Designing a minibinder for a Mycobacterium kubicae sensor domain protein

A site made mostly of loops poses an awkward chemical problem. Greasy side chains lie beside charged ones and exposed backbone, so a binder has to cover the former without stranding polar groups that would otherwise be satisfied by water. Here the site belonged to a sensor domain-containing protein from Mycobacterium kubicae, and the binder was a helical miniprotein of 65 residues.

Target sequence: MTNDQRPLALITAATVLSALSSAACGPGGTDQNSALVSDLKIKIPESATDINADTSALQSNLHFLLPNDQWRPYAATYYPGETPTQRPLAELTDSAPPPCFPSQRNDAALITRTISDIIQFRNTNMHARRVITIIPDCQPGRTYVQWSLSRPS

Starting binder: EFYRMLDELRRDPNLYRDFRDFVRRYRENGGRMSPEDRDLYNFFRDYLRSQSPEYAREFEEYLRQ

Predicted structure:
């Protein structure tokens, strides 16, 4: 965590040119995705698919799919020993998130799992609420994972 | 007429886009703000102040143009 912030300043300023050279070999690390991942203080696992991000000043979202057997160890990396708050998806929304379409399951059977914490926003004295939302088996064999970063107002 | 706080904001193109849109709405509405725009104002003021008190002053001046 701490090492990422110090080198990132050098990486964004001095190594942007070097990253552009590397980007020709690995195009998946766009500046938007890299900045959001850095702000969230997370890593996207190699097994993740269907990765999407939406960034704004007050809220940013990142979501992807994982194999069902990988979401628990992934979440435990950031929230060891935490028990997620569980709610049926149907209580929160009329439909599953788009990556879960078409569900082979009754959406009423899908259970969301949510954990949140407060993290420092970049190198400032501001703080942001970080939330992980997990919908296991939202596609057969695949788990939906969404990270949200909300800045205090 | 030269604002160093703009260089800071430009480091994040999505943040800068939201900033430009906010300033445009602020000026078009004569300084009136919706609740969402007041949250954006507070965020930009606090973020810029965290970088430099001068940037917060530049922000207030930039809003009045």
């Amino acid at each position: 965590m701490t090492n990422d912030q110090r080198p990132l300043a050098l990486i964004t300023a001095a190594t942007v040119l070097s990253a552009l050279s590397s980007a020709a070999c690995g195009p998946g690390g766009t500046d938007q995705n890299s900045a959001l991942v850095s702000d969230l203080k997370i890593k996207i696992p190699e097994s993740a698919t269907d990765i999407n991000a939406d960034t704004s000043a007050l809220q940013s979202n990142l979501h992807f799919l994982l194999p069902n057997d990988q979401w628990r160890p992934y979440a435990a990396t950031y929230y060891p020993g935490e028990t997620p708050t569980q709610r049926p998806l149907a209580e929160l929304t009329d439909s599953a998130p788009p990556p879960c379409f078409p569900s082979q399951r009754n959406d009423a059977a899908l259970i969301t799992r949510t954990i949140s914490d407060i993290i420092q926003f970049r190198n400032t004295n501001m703080h942001a609420r970080r939330v992980i939302t997990i919908i296991p088996d939202c596609q057969p064999g695949r788990t939906y994972v969404q990270w949200s970063l909300s800045r205090p107002s | 007429e030269f604002y160093r706080m703009l260089d800071e904001l430009r480091r994040d193109p999505n943040l800068y886009r939201d900033f430009r849109d906010f300033v445009r709405r602020y000026r078009e509405n004569g300084g009136r703000m919706s609740p969402e725009d007041r949250d954006l104002y507070n965020f930009f003021r606090d973020y810029l102040r965290s970088q430099s008190p001068e940037y917060a002053r530049e922000f207030e001046e930039y809003l009045r143009q």

All structures and outcomes here were computed, so the rankings reflect predicted interfaces and no affinity was measured.

In the starting model, the binder's second helix lay against the target's Thr55, at a strand, and the loop residues Ser56 and Ala57. Its third helix covered the target's Ala57, Leu58, Phe121, Thr124, Met126 and Arg151, while Asp12, in a binder loop, formed a salt bridge with target Arg122. Each design was made from the best design so far and compared with it.

1. Changing Asn14 to Ala and Leu15 to Ile, both in the second helix, ranked higher than the start, and both changes were kept. Ala14 rested on target Thr55 as Asn14 had, whereas Ile15 only grazed target Ala57 and Arg122, having replaced a leucine that packed against Ala57. Elsewhere, binder Asn42 reached target Ser153 and binder Tyr47 left target Thr124. Alanine suits a helix better than asparagine, which may have helped, but neither change was tested alone.

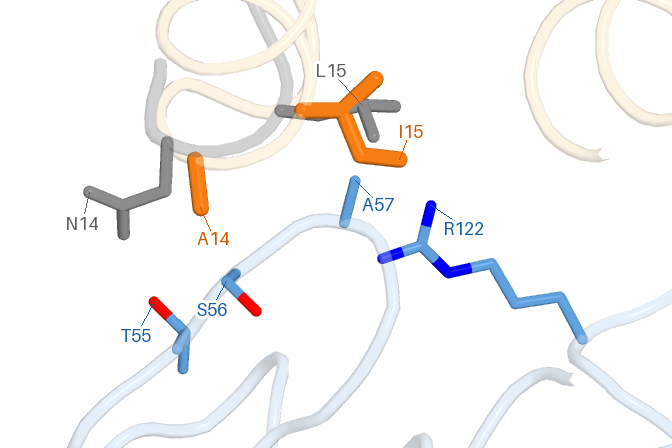
Asn14 to Ala and Leu15 to Ile, with old side chains in gray, new ones in orange, and target Thr55, Ser56, Ala57 and Arg122 in blue. These views use one predicted model apiece and draw its polar contacts as dashes; the text goes by what most predictions agree on, which may be fewer bonds.

2. Arg17 to Asn left the ranking essentially unchanged and was not kept. From the second helix, the arginine had hydrogen bonded to the backbone of target Thr55. The shorter asparagine found no lasting partner, and binder Asp18 lost touch with target Ser56. That hydrogen bond therefore seemed to contribute little.

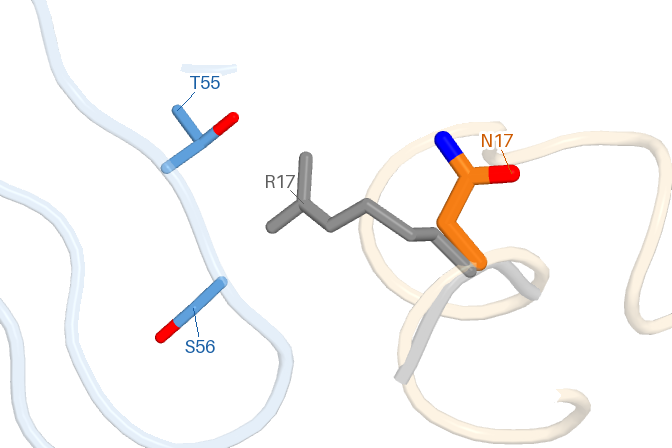
Arg17 to Asn near target Thr55 and Ser56.

3. Asp18 to Met with Tyr47 to Phe ranked far lower, and no reliable binding mode emerged. Asp18, in the second helix, had sat against target Ser56 and Ala57 and hydrogen bonded to the Ala57 backbone. Tyr47, in the third, had covered target Phe121 and Met126 and hydrogen bonded to Arg122. Each change removed a hydrogen-bonding group, so either could have been responsible.

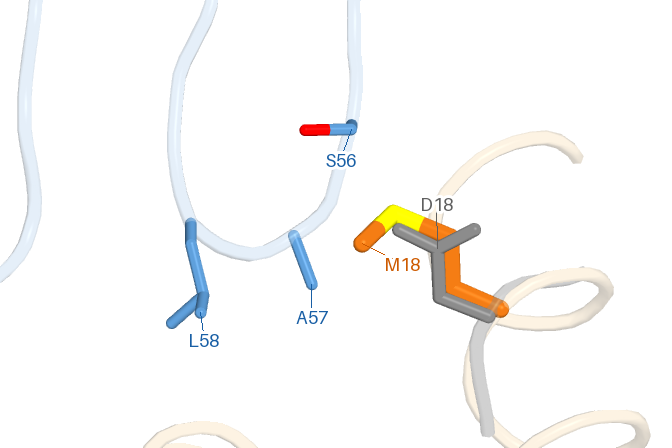
Asp18 to Met, overlaid on the earlier pose beside target Ser56, Ala57 and Leu58.

4. Asp18 to Glu and Phe44 to Pro were together predicted to destabilize the complex severely, leaving the binder's placement uncertain. Both original residues had touched target Ala57. Glutamate kept the charge but moved it farther out, while proline removed an aromatic ring and probably disturbed the third helix, since it cannot donate a backbone hydrogen bond.

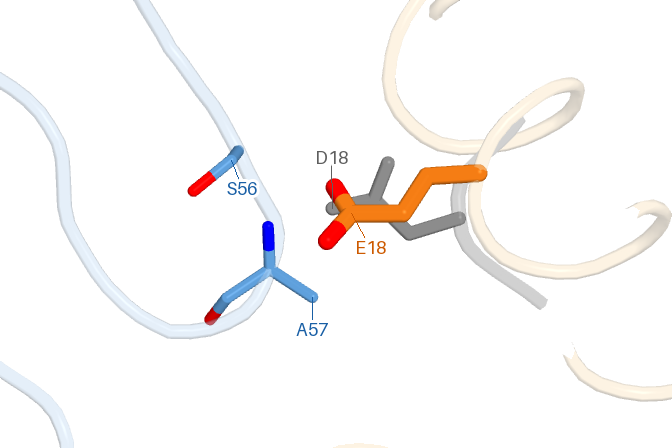
Asp18 to Glu, overlaid on the earlier pose beside target Ser56 and Ala57.

5. With Leu40 to Pro and Ser50 to Met, the design ranked much lower and had no dependable docked structure. Leu40 had made a hydrophobic contact with target Leu58, and Ser50, farther along the third helix, had rested on target Thr124. A proline within the helix was a plausible cause, though the longer methionine might also have fitted poorly.

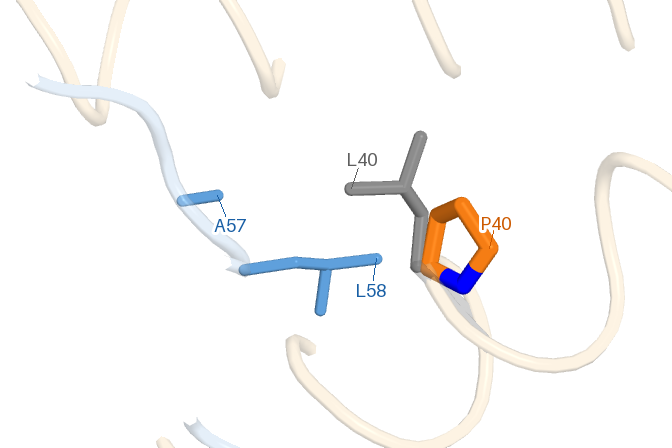
Leu40 to Pro, overlaid on the earlier pose beside target Ala57 and Leu58.

6. Glu1 to Ser ranked higher and became part of the best design so far. Neither residue, at the binder's N-terminal tip, made a persistent contact with the target. Serine can cap the start of a helix, but the interface contacts did not explain the gain.

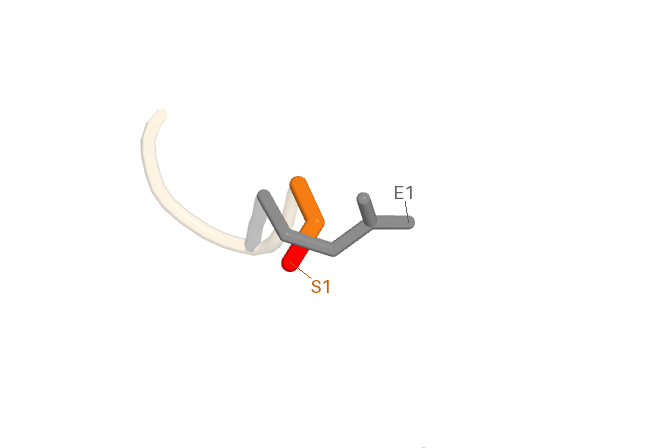
Glu1 to Ser, with no target residue close enough to be drawn.

7. Asp46 to Glu plus Tyr47 to Asp fell far down the ranking, with no trustworthy model of the complex. In the third helix, Asp46 had touched target Met126, and Tyr47 had lain against both Met126 and Phe121. Exchanging a broad ring for a small carboxylate would put charge against that greasy surface, a likely cost, although the neighboring change came with it.

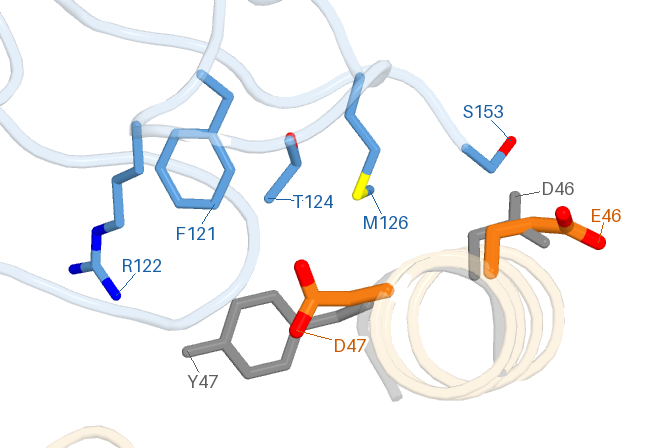
Tyr47 to Asp and Asp46 to Glu, overlaid on the earlier pose near target Phe121, Arg122 and Met126.

8. Pairing Asp18 to Ser with Leu40 to Val ranked far lower, and the binder could not be placed with confidence. Both side chains became shorter. Serine may have failed to reproduce the aspartate's hydrogen bond to the backbone of target Ala57, and valine may have fallen short of target Leu58.

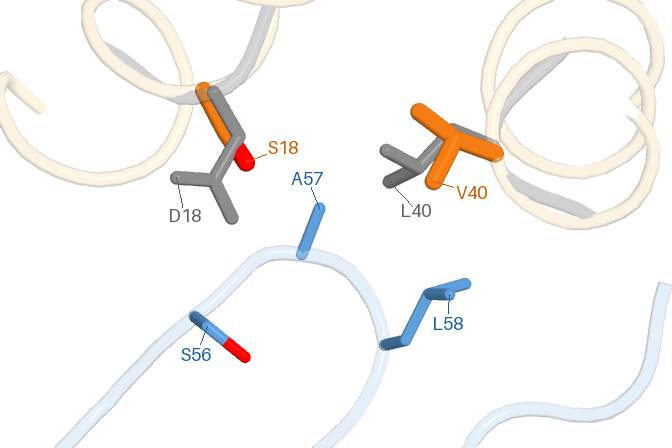
Asp18 to Ser and Leu40 to Val, overlaid on the earlier pose near target Ser56, Ala57 and Leu58.

9. Asp46 to Glu, this time with Tyr47 to Asn, was predicted to destabilize the complex greatly and gave no reliable pose. Asparagine is neutral, so an extra charge at position 47 could not be the whole explanation for design 7. Both designs removed the ring that had covered target Phe121 and Met126, but both also lengthened residue 46.

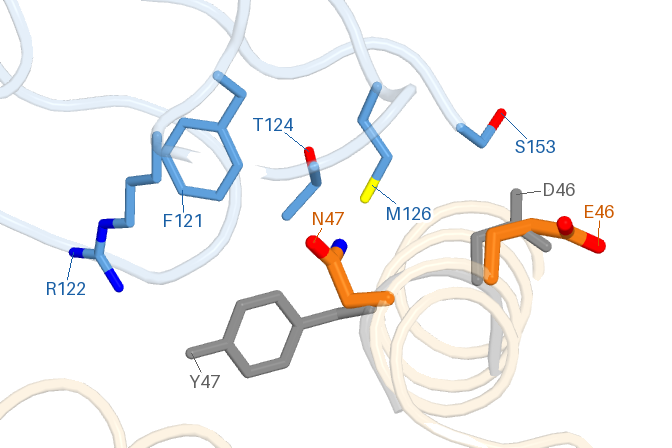
Tyr47 to Asn and Asp46 to Glu, overlaid on the earlier pose near target Phe121, Arg122 and Met126.

10. Asp18 to Glu on its own ranked far lower, again without a credible docked arrangement. Aspartate had both packed against target Ala57 and hydrogen bonded to its backbone, and glutamate differs by just one methylene. The position thus appeared to need a carboxylate at a precise distance. This change could have been enough to sink design 4 even without the proline.

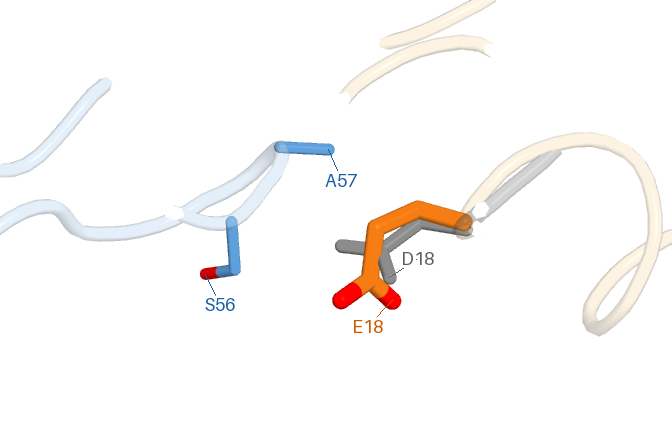
Asp18 to Glu alone, overlaid on the earlier pose beside target Ser56 and Ala57.

11. For Asp39 to Ile, in the third helix, the ranking dropped sharply. The aspartate had only skimmed target Leu58 and Ser153, whereas isoleucine settled against Leu58, and binder Ala14 gained a contact with target Ser56. However, binder Phe43 came away from target Phe121. The new hydrophobic contact may have shifted the helix at the expense of a more valuable aromatic one.

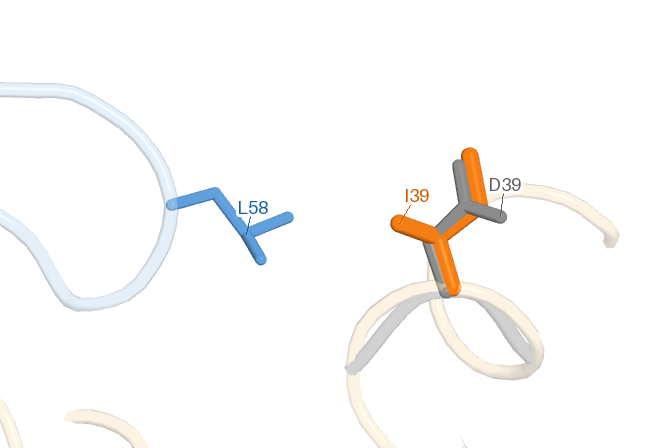
Asp39 to Ile beside target Leu58.

12. Asp46 to Glu with Arg49 to Glu was predicted to stabilize the complex, and both changes were carried forward. Glu46 lay against target Met126 as the aspartate had, position 49 stayed clear of the target, and binder Ala14 picked up target Ser56. Glutamate's greater helix propensity, or a more negative third helix near the target's arginines, might have helped, though the credit could not be divided. Since Glu46 was tolerated here, the loss of Tyr47 became the likelier problem in designs 7 and 9.

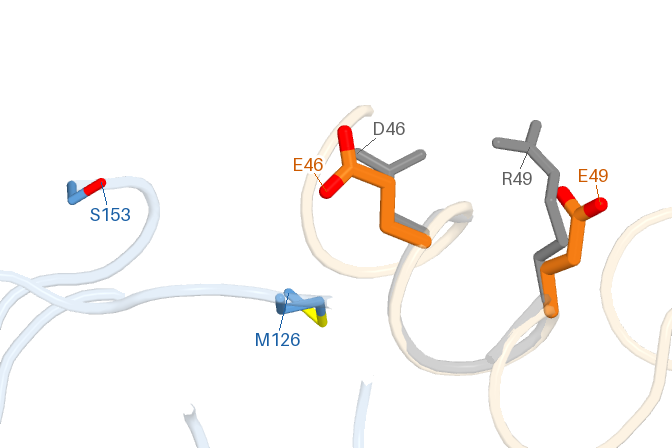
Asp46 to Glu and Arg49 to Glu near target Met126 and Ser153.

13. Asp18 to Trp combined with Ser50 to Tyr ranked much lower, and the prediction offered no convincing way for the proteins to meet. Large rings replaced small residues that had sat against target Ala57 and Thr124, respectively. Tryptophan also could not accept a backbone hydrogen bond as aspartate could, in keeping with the sensitivity already seen at position 18.

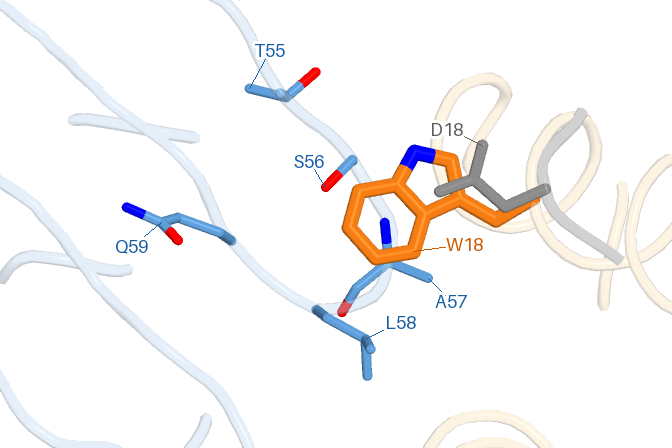
Asp18 to Trp, overlaid on the earlier pose beside target Thr55 through Gln59.

14. Glu36 to Phe and Phe43 to Tyr, both in the third helix, ranked far below the best design so far. Phe36 packed against target Leu58, which the glutamate had only brushed. Tyr43 still touched target Ala57, Leu58, Met126 and Arg151 but lost Phe121. Binder Tyr47 also lost its hydrogen bond to target Arg122, and binder Ala14 left target Ser56. The added hydroxyl may have suited this largely hydrophobic spot poorly, or Phe36 may have displaced the helix. As in design 11, extra packing on Leu58 coincided with residue 43 leaving Phe121.

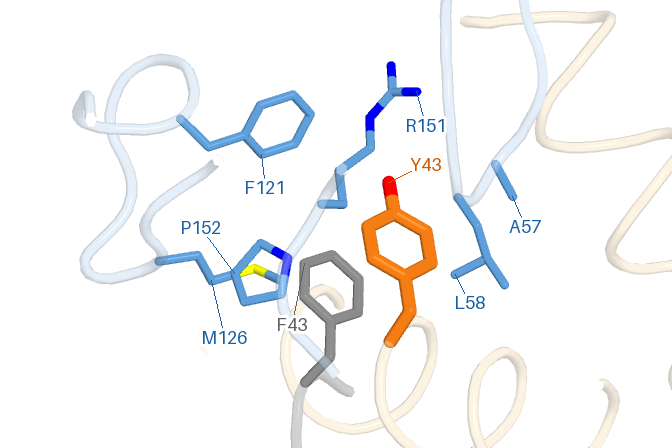
Phe43 to Tyr among target Ala57, Leu58, Phe121, Met126 and Arg151.

15. Ser50 to Tyr alone ranked lower. Serine had simply rested on target Thr124, while tyrosine touched both Thr124 and Asn123 and hydrogen bonded to the Asn123 backbone. Those added contacts did not explain the decline, though the bulk may have been awkward here. The drop was smaller than in design 13, suggesting that Trp18 had added to the damage there.

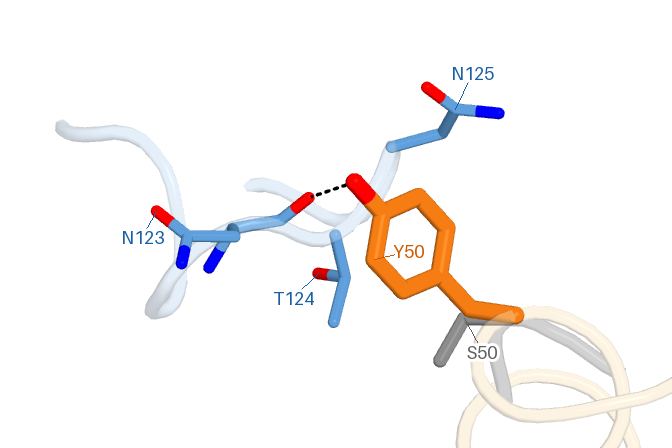
Ser50 to Tyr beside target Asn123, Thr124 and Asn125.

16. Arg17 to Lys together with Leu40 to Ile was predicted to be strongly destabilizing, and the binding mode became uncertain. Arg17's hydrogen bond to the backbone of target Thr55 had seemed dispensable in design 2, so suspicion fell on position 40. Isoleucine, like valine, branches close to the backbone and may not have met target Leu58 as leucine did, although the change was never isolated.

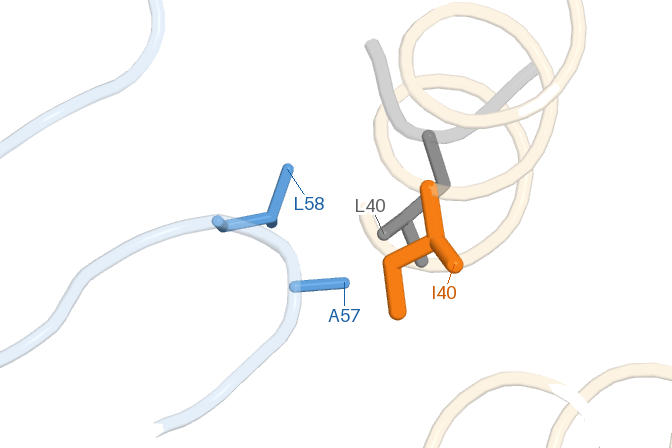
Leu40 to Ile beside target Ala57 and Leu58.

17. Ala14 to Leu with Tyr47 to Phe ranked far lower and yielded no well-supported pose. Alanine had fitted against target Thr55 and Ser56, where leucine may have been too large. Phenylalanine kept a ring that could face target Phe121 but lacked the hydroxyl for hydrogen bonding to target Arg122. Either change could have caused the loss.

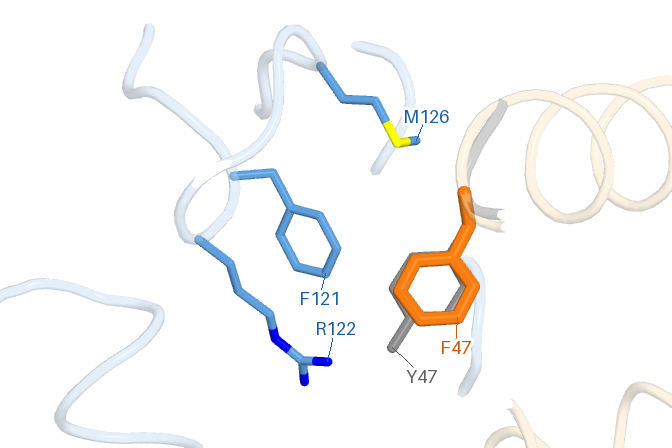
Tyr47 to Phe, overlaid on the earlier pose near target Phe121, Arg122 and Met126.

The best design overall was design 12, which carried Glu1 to Ser, Asn14 to Ala, Leu15 to Ile, Asp46 to Glu and Arg49 to Glu. It ranked far higher than the start, and its interface was predicted with confidence.

Final binder: SFYRMLDELRRDPAIYRDFRDFVRRYRENGGRMSPEDRDLYNFFREYLESQSPEYAREFEEYLRQ

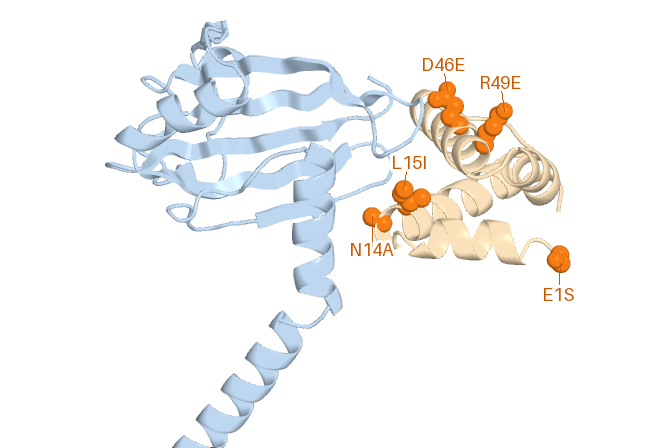
The final complex, with the target in pale blue, the binder in pale orange, and side chains that differ from the start as orange spheres.

For this target, the predictions favored a short carboxylate, binder Asp18, against the backbone of target Ala57, and aromatic cover for the hydrophobic patch. Binder Phe43 spanned target Ala57, Leu58, Phe121, Met126 and Arg151, while binder Tyr47 lay on target Phe121 and hydrogen bonded to Arg122. Binder Leu40 met target Leu58, and binder Ile15 and Phe44 met target Ala57. Every design that replaced residue 18, 40, 43 or 47 ranked far lower, though only Asp18 was changed in isolation.

Around that core, the models favored small residues at binder positions 14 and 50, facing target Thr55 and Thr124, and accepted glutamate at 46 against target Met126. The salt bridge from binder Asp12 to target Arg122 persisted but was never tested, while binder Arg17 appeared replaceable. The predictions argued against lengthening Asp18, putting proline in the third helix, trading Tyr47 for a small polar residue, or adding hydrophobic bulk near target Leu58 at the cost of contact with Phe121.